# Side-chain edits in a minibinder against a chorismate pyruvate-lyase family protein

The target is a chorismate pyruvate-lyase family protein from Bacteroidota.

Target sequence: MYKQNNEFTNVDYILYELMHTTKSTTKLMERIAKMTLNVDLIKQSQYTVNEKFFLKRQTLLFFSSVYQPIIYSESLINFCNISHDQQRLLSSGSLTIGRVFSNQEIDKKNITIETIQSKAVMGKLACKSQEIYCKEYEMFVDKINIGIIKEYFSKETIQRAIC

Starting binder sequence: SEAIYDLYDEQKDVLKQLKKEALKELKEAGEDTPEAIKEVEQTIVDAEKRLYKQFLKYLDKGPEGPKLLAKAFEKILEDYFN

The two are predicted to dock like this:
């Protein structure tokens, strides 16, 4: 009984922090859970507009102890605004965006949060929740806009991750 | 009627139980070294990853989805746990 009440309070707190943080999602989740946050690349493609290159990534975030989706992320990264080594690291699909830029100042601007209903995102998250949060923002690294990020999660995916 | 989601949840629970039993067997045999524990845990994580990818692949297969996922799970168990 008391454990469940604390879990609901903890989940609501984590949801609030996830929605409002302007700092690394990776660092936030790792501090809360005291576990390593891993990434799996679902899909990646390069995208060209007027000879400028963008990387479109679809990734799944999960803790190292259990392969269980927490956050599904879609990102569009402007390769012109990051180093060649960072392009290579992102393209490898092995690191979260927050890890690639871990030694630099991360900021998030123009944050919007929506509640959506999407069968496709339900599938990616492997959750039955009809209510999915979508946090969208422009990501800045050392005051340079490197792209647009969407993070999808639900109360269900957060709650099962901290239990 | 989200049968494929329910099946996936049941299959995850089976993997969780297999993890518990494998760790218990190591401990009872006195073979629960950090390396052996890590190997069991990594095997389960790898199986969970493969199961998730099969779930996602069969999610849009209608009534065939659960049957395909059940067959995939049998192969996962065979490949990882003999």
């Amino acid at each position: 009984m008391y454990k469940q009440n604390n879990e609901f309070t903890n989940v609501d707190y984590i949801l609030y922090e996830l929605m409002h943080t302007t700092k690394s999602t990776t660092k936030l989740m790792e501090r809360i859970a005291k576990m390593t946050l891993n990434v799996d690349l679902i899909k990646q493609s390069q995208y060209t507009v007027n000879e400028k290159f963008f990387l479109k990534r679809q990734t799944l975030l999960f803790f190292s102890s259990v392969y269980q989706p927490i956050i599904y992320s879609e990102s569009l990264i402007n390769f012109c605004n990051i180093s060649h080594d960072q392009q290579r690291l992102l393209s490898s699909g092995s690191l979260t965006i927050g890890r690639v830029f871990s030694n630099q100042e991360i900021d998030k601007k123009n944050i919007t949060i929506e509640t959506i209903q999407s069968k496709a995102v339900m599938g990616k998250l492997a959750c039955k929740s009809q209510e999915i949060y979508c946090k969208e923002y422009e990501m800045f690294v050392d005051k340079i806009n490197i792209g647009i990020i969407k993070e999808y999660f639900s109360k269900e995916t957060i709650q099962r991750a901290i239990c | 009627s989200e049968a494929i989601y329910d099946l996936y949840d049941e299959q995850k629970d089976v993997l969780k139980q297999l993890k518990k039993e494998a760790l218990k067997e190591l401990k009872e045999a006195g073979e629960d070294t950090p390396e052996a524990i890590k190997e069991v845990e990594q095997t389960i994580v790898d199986a969970e990853k493969r199961l998730y990818k099969q779930f996602l692949k069969y999610l849009d297969k209608g009534p065939e989805g659960p049957k395909l996922l059940a067959k995939a799970f049998e192969k996962i168990l065979e490949d990882y746990f003999n």

All structures and effects on binding described here are a model's predictions, plausible but unmeasured.

## 1. Y52M

Binder Y52, in helix 2, rests against target L60, Y67, P69, K124 and A126 and hydrogen-bonds to the K124 backbone. The prediction for Y52M places it far below the baseline, the best design so far, which here is the starting sequence.

The mutant cannot be positioned reliably on the target. Methionine has neither the broad ring nor the hydroxyl, so the edit probably removes a central anchor.

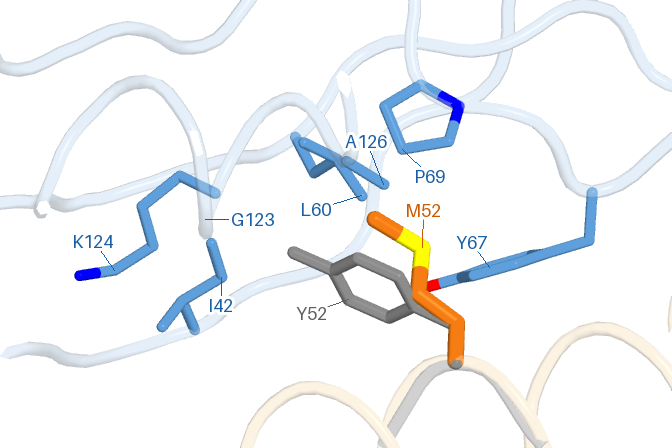
Y52M laid onto the earlier design's pose near target L60, Y67, P69, K124 and A126, with the old side chain gray, the new one orange and target residues blue. Dashes in these pictures mark polar contacts in a single prediction; the discussion ignores those that don't recur across predictions.

## 2. K49Y

Binder K49, also in helix 2, forms a salt bridge with target D40 and lies against target Y67. The K49Y mutant is predicted to bind far more weakly than the baseline, so lysine stays.

The model finds no dependable arrangement for this complex. Loss of the charge pairing is a plausible cause, although a bulky ring may also fit poorly here.

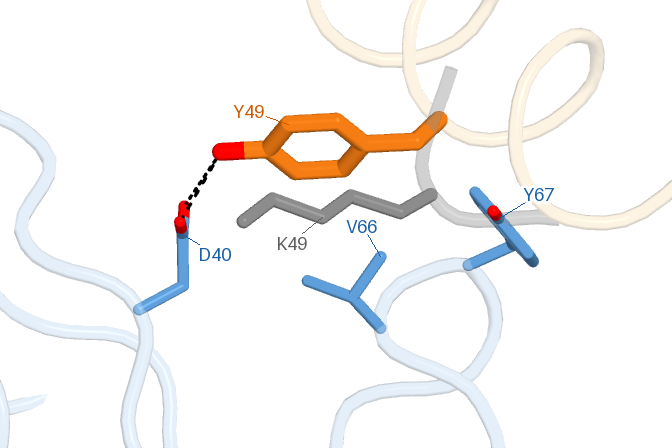
K49Y with target D40, V66 and Y67.

## 3. K53M

One helical turn along, binder K53 also makes a salt bridge with target D40. Per the model, binding after K53M moves neither up nor down appreciably, and the baseline stands.

Methionine only grazes target D40 and Y67. This salt bridge therefore appears dispensable, perhaps because binder K49 can still pair with the same carboxylate.

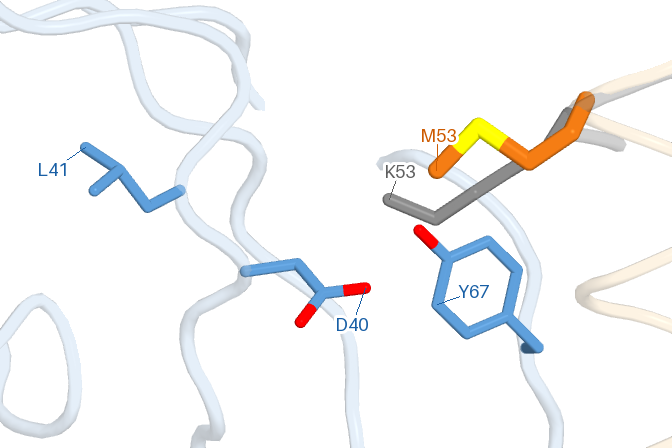
K53M with target D40, L41 and Y67.

## 4. V45F

Binder V45, in helix 2, scarcely reaches the target loop from S64 to Y67. Modelling places V45F above the baseline, and the edit is carried forward.

Phenylalanine settles against target F62, V66 and Y67, while binder K12 gains a hydrogen bond to target Q68. The larger side chain probably covers a hydrophobic patch that valine is too short to bury.

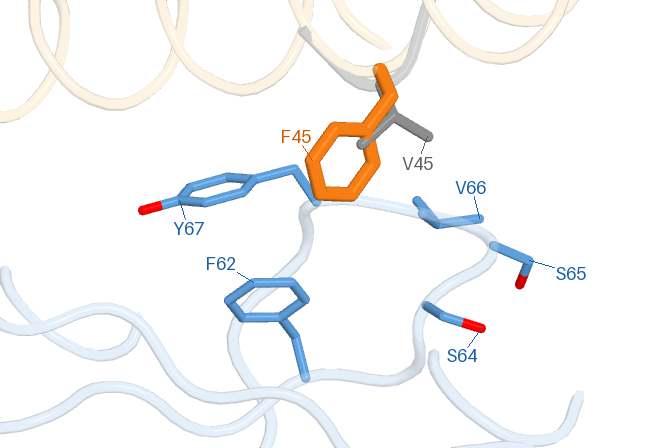
V45F with target F62, S64, S65, V66 and Y67.

## 5. K75E

Binder K75, in helix 3, has no lasting contact with the target. The charge-reversed K75E mutant is expected to bind about as well as the baseline and is not retained.

Glutamate likewise finds no partner. Elsewhere, binder Y5 gains contact with target M122 and a hydrogen bond to the target G123 backbone, while binder K12 loses its bond to target Q68. These shifts may cancel or simply matter little.

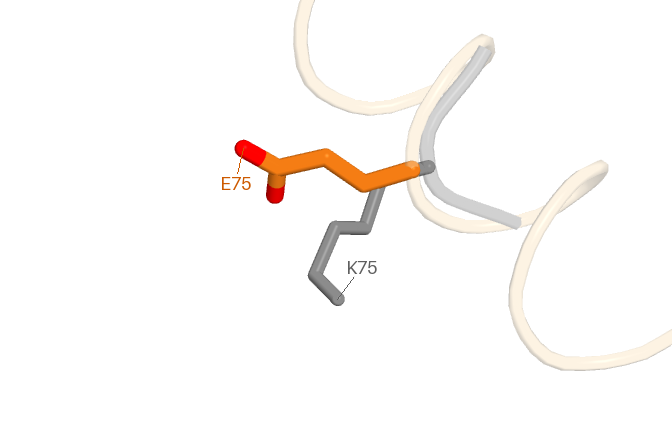
K75E, with no target residue near enough to be drawn.

## 6. Y5I

Binder Y5, in helix 1, lies across the target loop residues A126, C127 and K128. Computed binding after Y5I falls far below the baseline, and tyrosine stays.

Of those partners, isoleucine keeps only K128. Binder Y52 also loses target A126, binder L56 loses target G123, and binder K12 loses its bond to target Q68. A shorter, branched side chain apparently cannot span the loop, which may loosen the neighbouring interface.

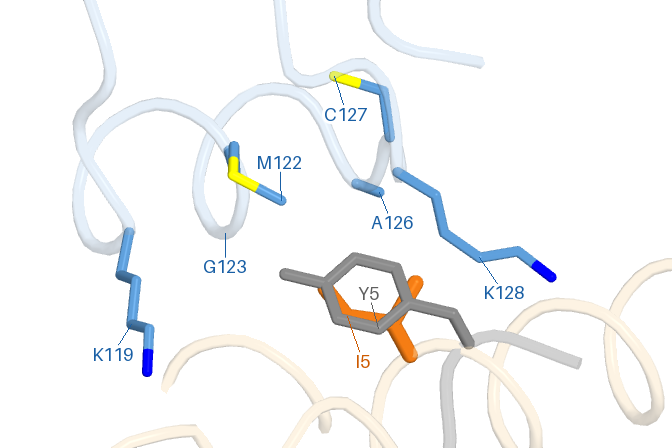
Y5I with target M122, G123, A126, C127 and K128.

## 7. L56V

Binder L56, in helix 2, sits against G123 in a target helix. The prediction puts L56V roughly level with the baseline, which is unchanged.

Valine only brushes that glycine, and the bond from binder K12 to target Q68 disappears. Neither interaction seems to contribute much.

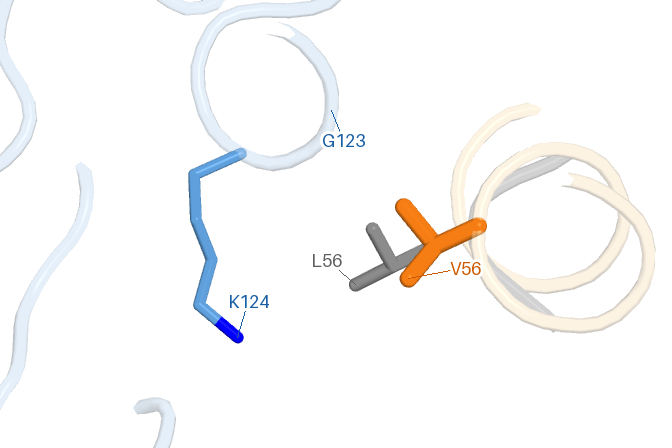
L56V with target G123 and K124.

## 8. L56M

The same binder leucine, resting on target G123, now becomes a flexible methionine. The L56M mutant and the baseline have about the same predicted affinity, so leucine remains.

Methionine reaches target G123 and K124, but binder Y52 gives up its packing against K124. Together with the valine result, this suggests a position tolerant of different nonpolar shapes.

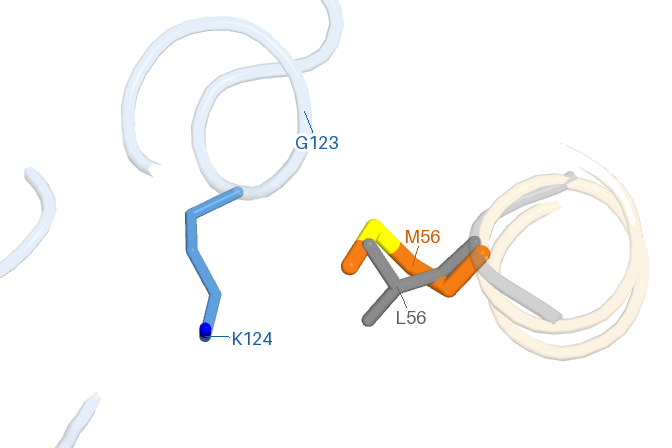
L56M with target G123 and K124.

## 9. E48A

Binder E48, in helix 2, hydrogen-bonds to the backbone of target Y67. Per the model, binding after E48A moves downward from the baseline, and the edit is dropped.

Alanine makes only glancing contact with Y67. Binder F45 also loses target V66, binder Y52 loses target A126, and binder K12 loses its bond to target Q68. Truncation probably removes a support that seats helix 2 against the target loop.

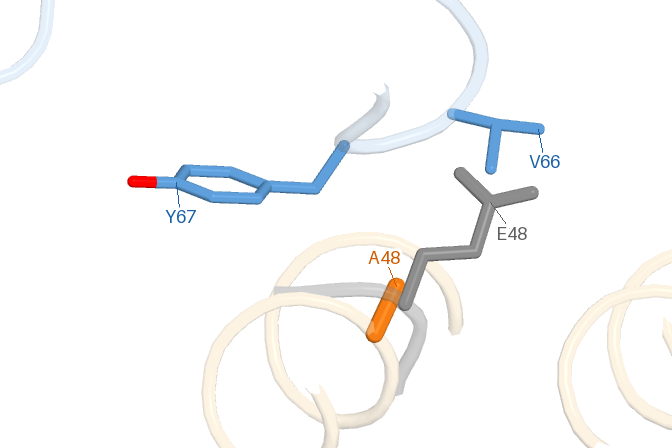
E48A with target V66 and Y67.

## 10. K53R

In the current baseline, binder K53 only skims target D40. Modelling places K53R about level with the baseline, and lysine is kept.

Arginine forms a salt bridge with D40. Since methionine, lysine and arginine fare alike, this pairing probably adds little, as is common when water competes for exposed charges.

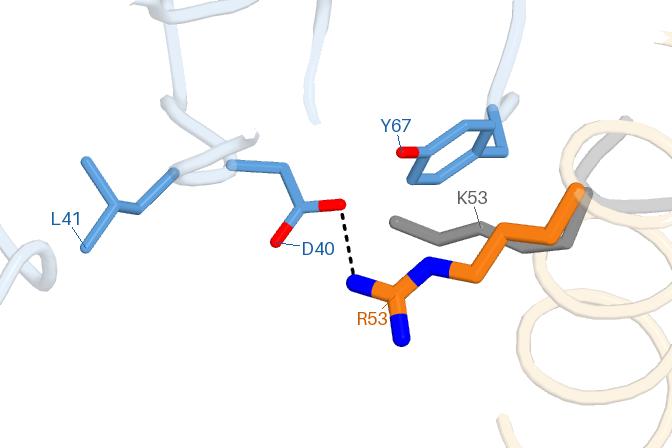
K53R with target D40, L41 and Y67.

## 11. Y5Q

This edit exchanges binder Y5, which covers target A126, C127 and K128, for a polar amide. Against the baseline, the Y5Q mutant is predicted to bind much more weakly and is discarded.

Glutamine keeps contact with target K128 and hydrogen-bonds to the target A126 backbone, but no longer lies across A126 and C127. With isoleucine also costly, the likely requirement is tyrosine's broad, flat surface, which a new hydrogen bond does not replace.

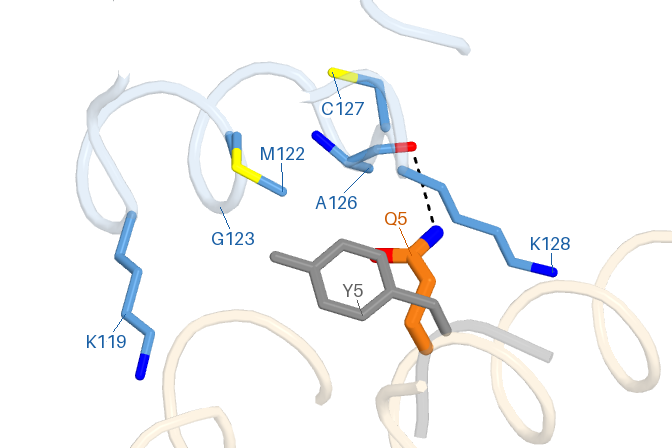
Y5Q with target M122, G123, A126, C127 and K128.

## 12. E48L

Binder E48, bonded to the target Y67 backbone, here becomes leucine. Computed binding after E48L stays close to the baseline, so glutamate remains.

Leucine leans on target V66, and binder K16 gains a hydrogen bond to target Q68. Given the alanine result, position 48 seems to need enough reach to engage the loop, with nonpolar contact able to stand in for the backbone bond.

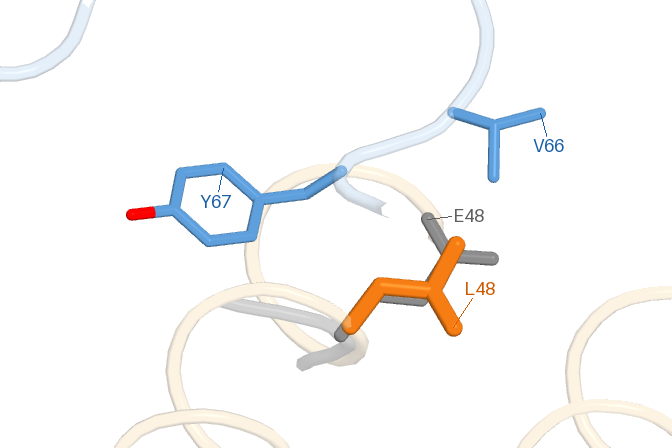
E48L with target V66 and Y67.

## 13. K12F

Binder K12, in helix 1, hydrogen-bonds to target Q68 but sits near the like charge of target R160. The prediction places K12F far above the baseline, and the edit joins V45F in a new baseline.

Phenylalanine lies against target V66 and Q68. Binder Y5 adds contact with target M122 and a bond to the target G123 backbone, and binder E48 now also presses against target Y67. The gain plausibly combines burial of the loop with relief of charge repulsion, although this mutant cannot separate the two.

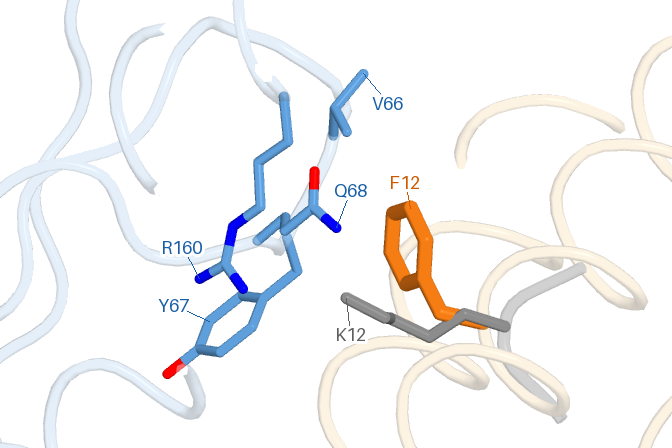
K12F with target V66, Y67, Q68 and R160.

## 14. K49R

Binder K49 still pairs with target D40 and rests along target Y67. The K49R mutant is expected to bind much as the baseline does, and lysine stays.

Arginine preserves both interactions. The contrast with tyrosine suggests that this site suits a long, flexible, positively charged side chain.

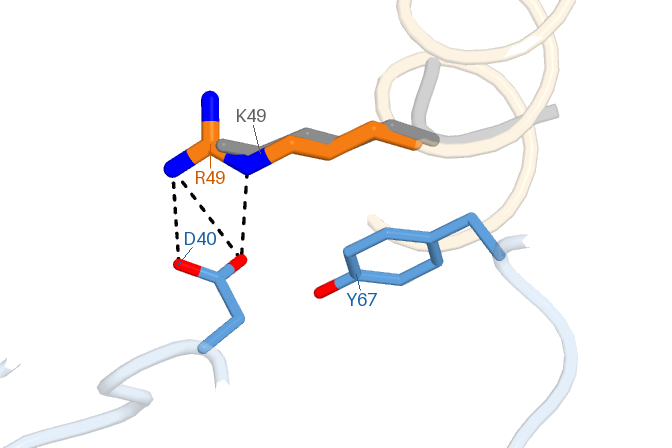
K49R with target D40 and Y67.

## 15. D6Q

Binder D6, in helix 1, forms a salt bridge with target K128. Modelled binding after D6Q shows no clear movement from the baseline, and the edit is not kept.

Glutamine hardly meets K128, and binder D9 now lies near the like charge of target E156. The lost bridge appears to be a minor contributor.

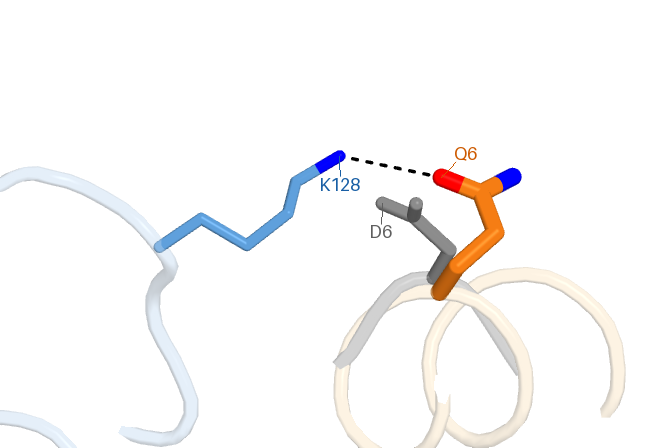
D6Q with target K128.

## 16. Q54L

Binder Q54 lies in helix 2 but makes no persistent contact with the target. The prediction leaves Q54L about level with the baseline, which stands.

Leucine does not engage the target either, so its added hydrophobic surface presumably goes unused.

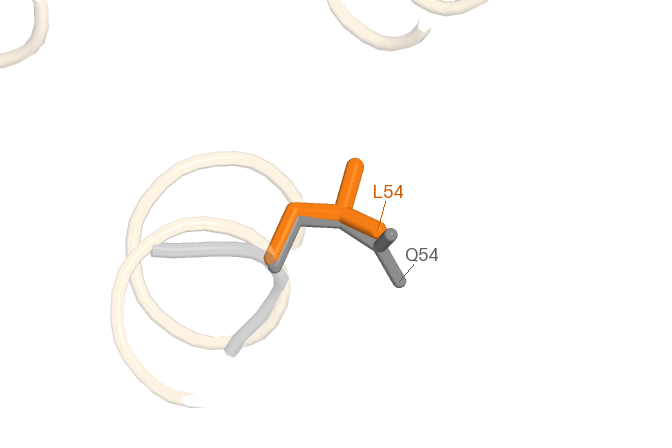
Q54L, with no target residue near enough to be drawn.

## The final design and the target's preferences

The best design overall carries V45F and K12F. It is predicted to bind far better than the starting design, and its interface is modelled with confidence.

Final binder sequence: SEAIYDLYDEQFDVLKQLKKEALKELKEAGEDTPEAIKEVEQTIFDAEKRLYKQFLKYLDKGPEGPKLLAKAFEKILEDYFN

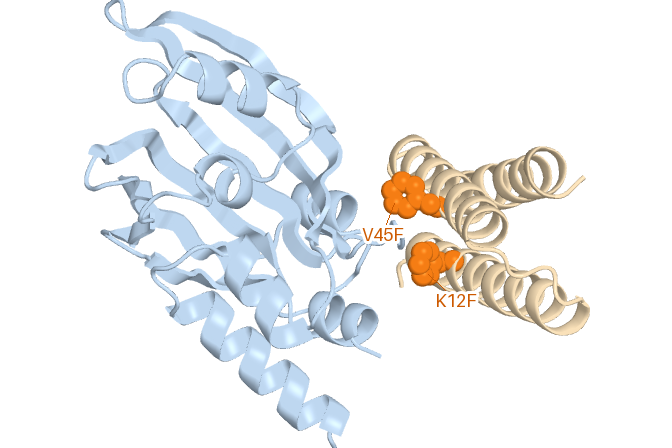
The whole final complex, with the target pale blue, the binder pale orange and the side chains changed by K12F and V45F as orange spheres.

The predictions favor a binder that covers two target loops, S65 to P69 and A126 to K128, with aromatic side chains. Binder F12 and F45 engage the first around target V66, binder Y5 covers the second, and binder Y52 bridges both. They also favor lysine or arginine at binder position 49, facing target D40, and a side chain at binder position 48 long enough to reach target V66 or Y67, such as glutamate or leucine.

The predictions argue against giving up the tyrosines at binder positions 5 and 52, placing tyrosine at 49, shortening 48 to alanine, or leaving valine at 45 and lysine at 12. The edits tried at binder positions 6, 53, 54, 56 and 75 make little computed difference. In this series, the predicted gains come from placing aromatic rings against the target loop around V66, while adding or removing salt bridges at binder positions 6 and 53 changes little.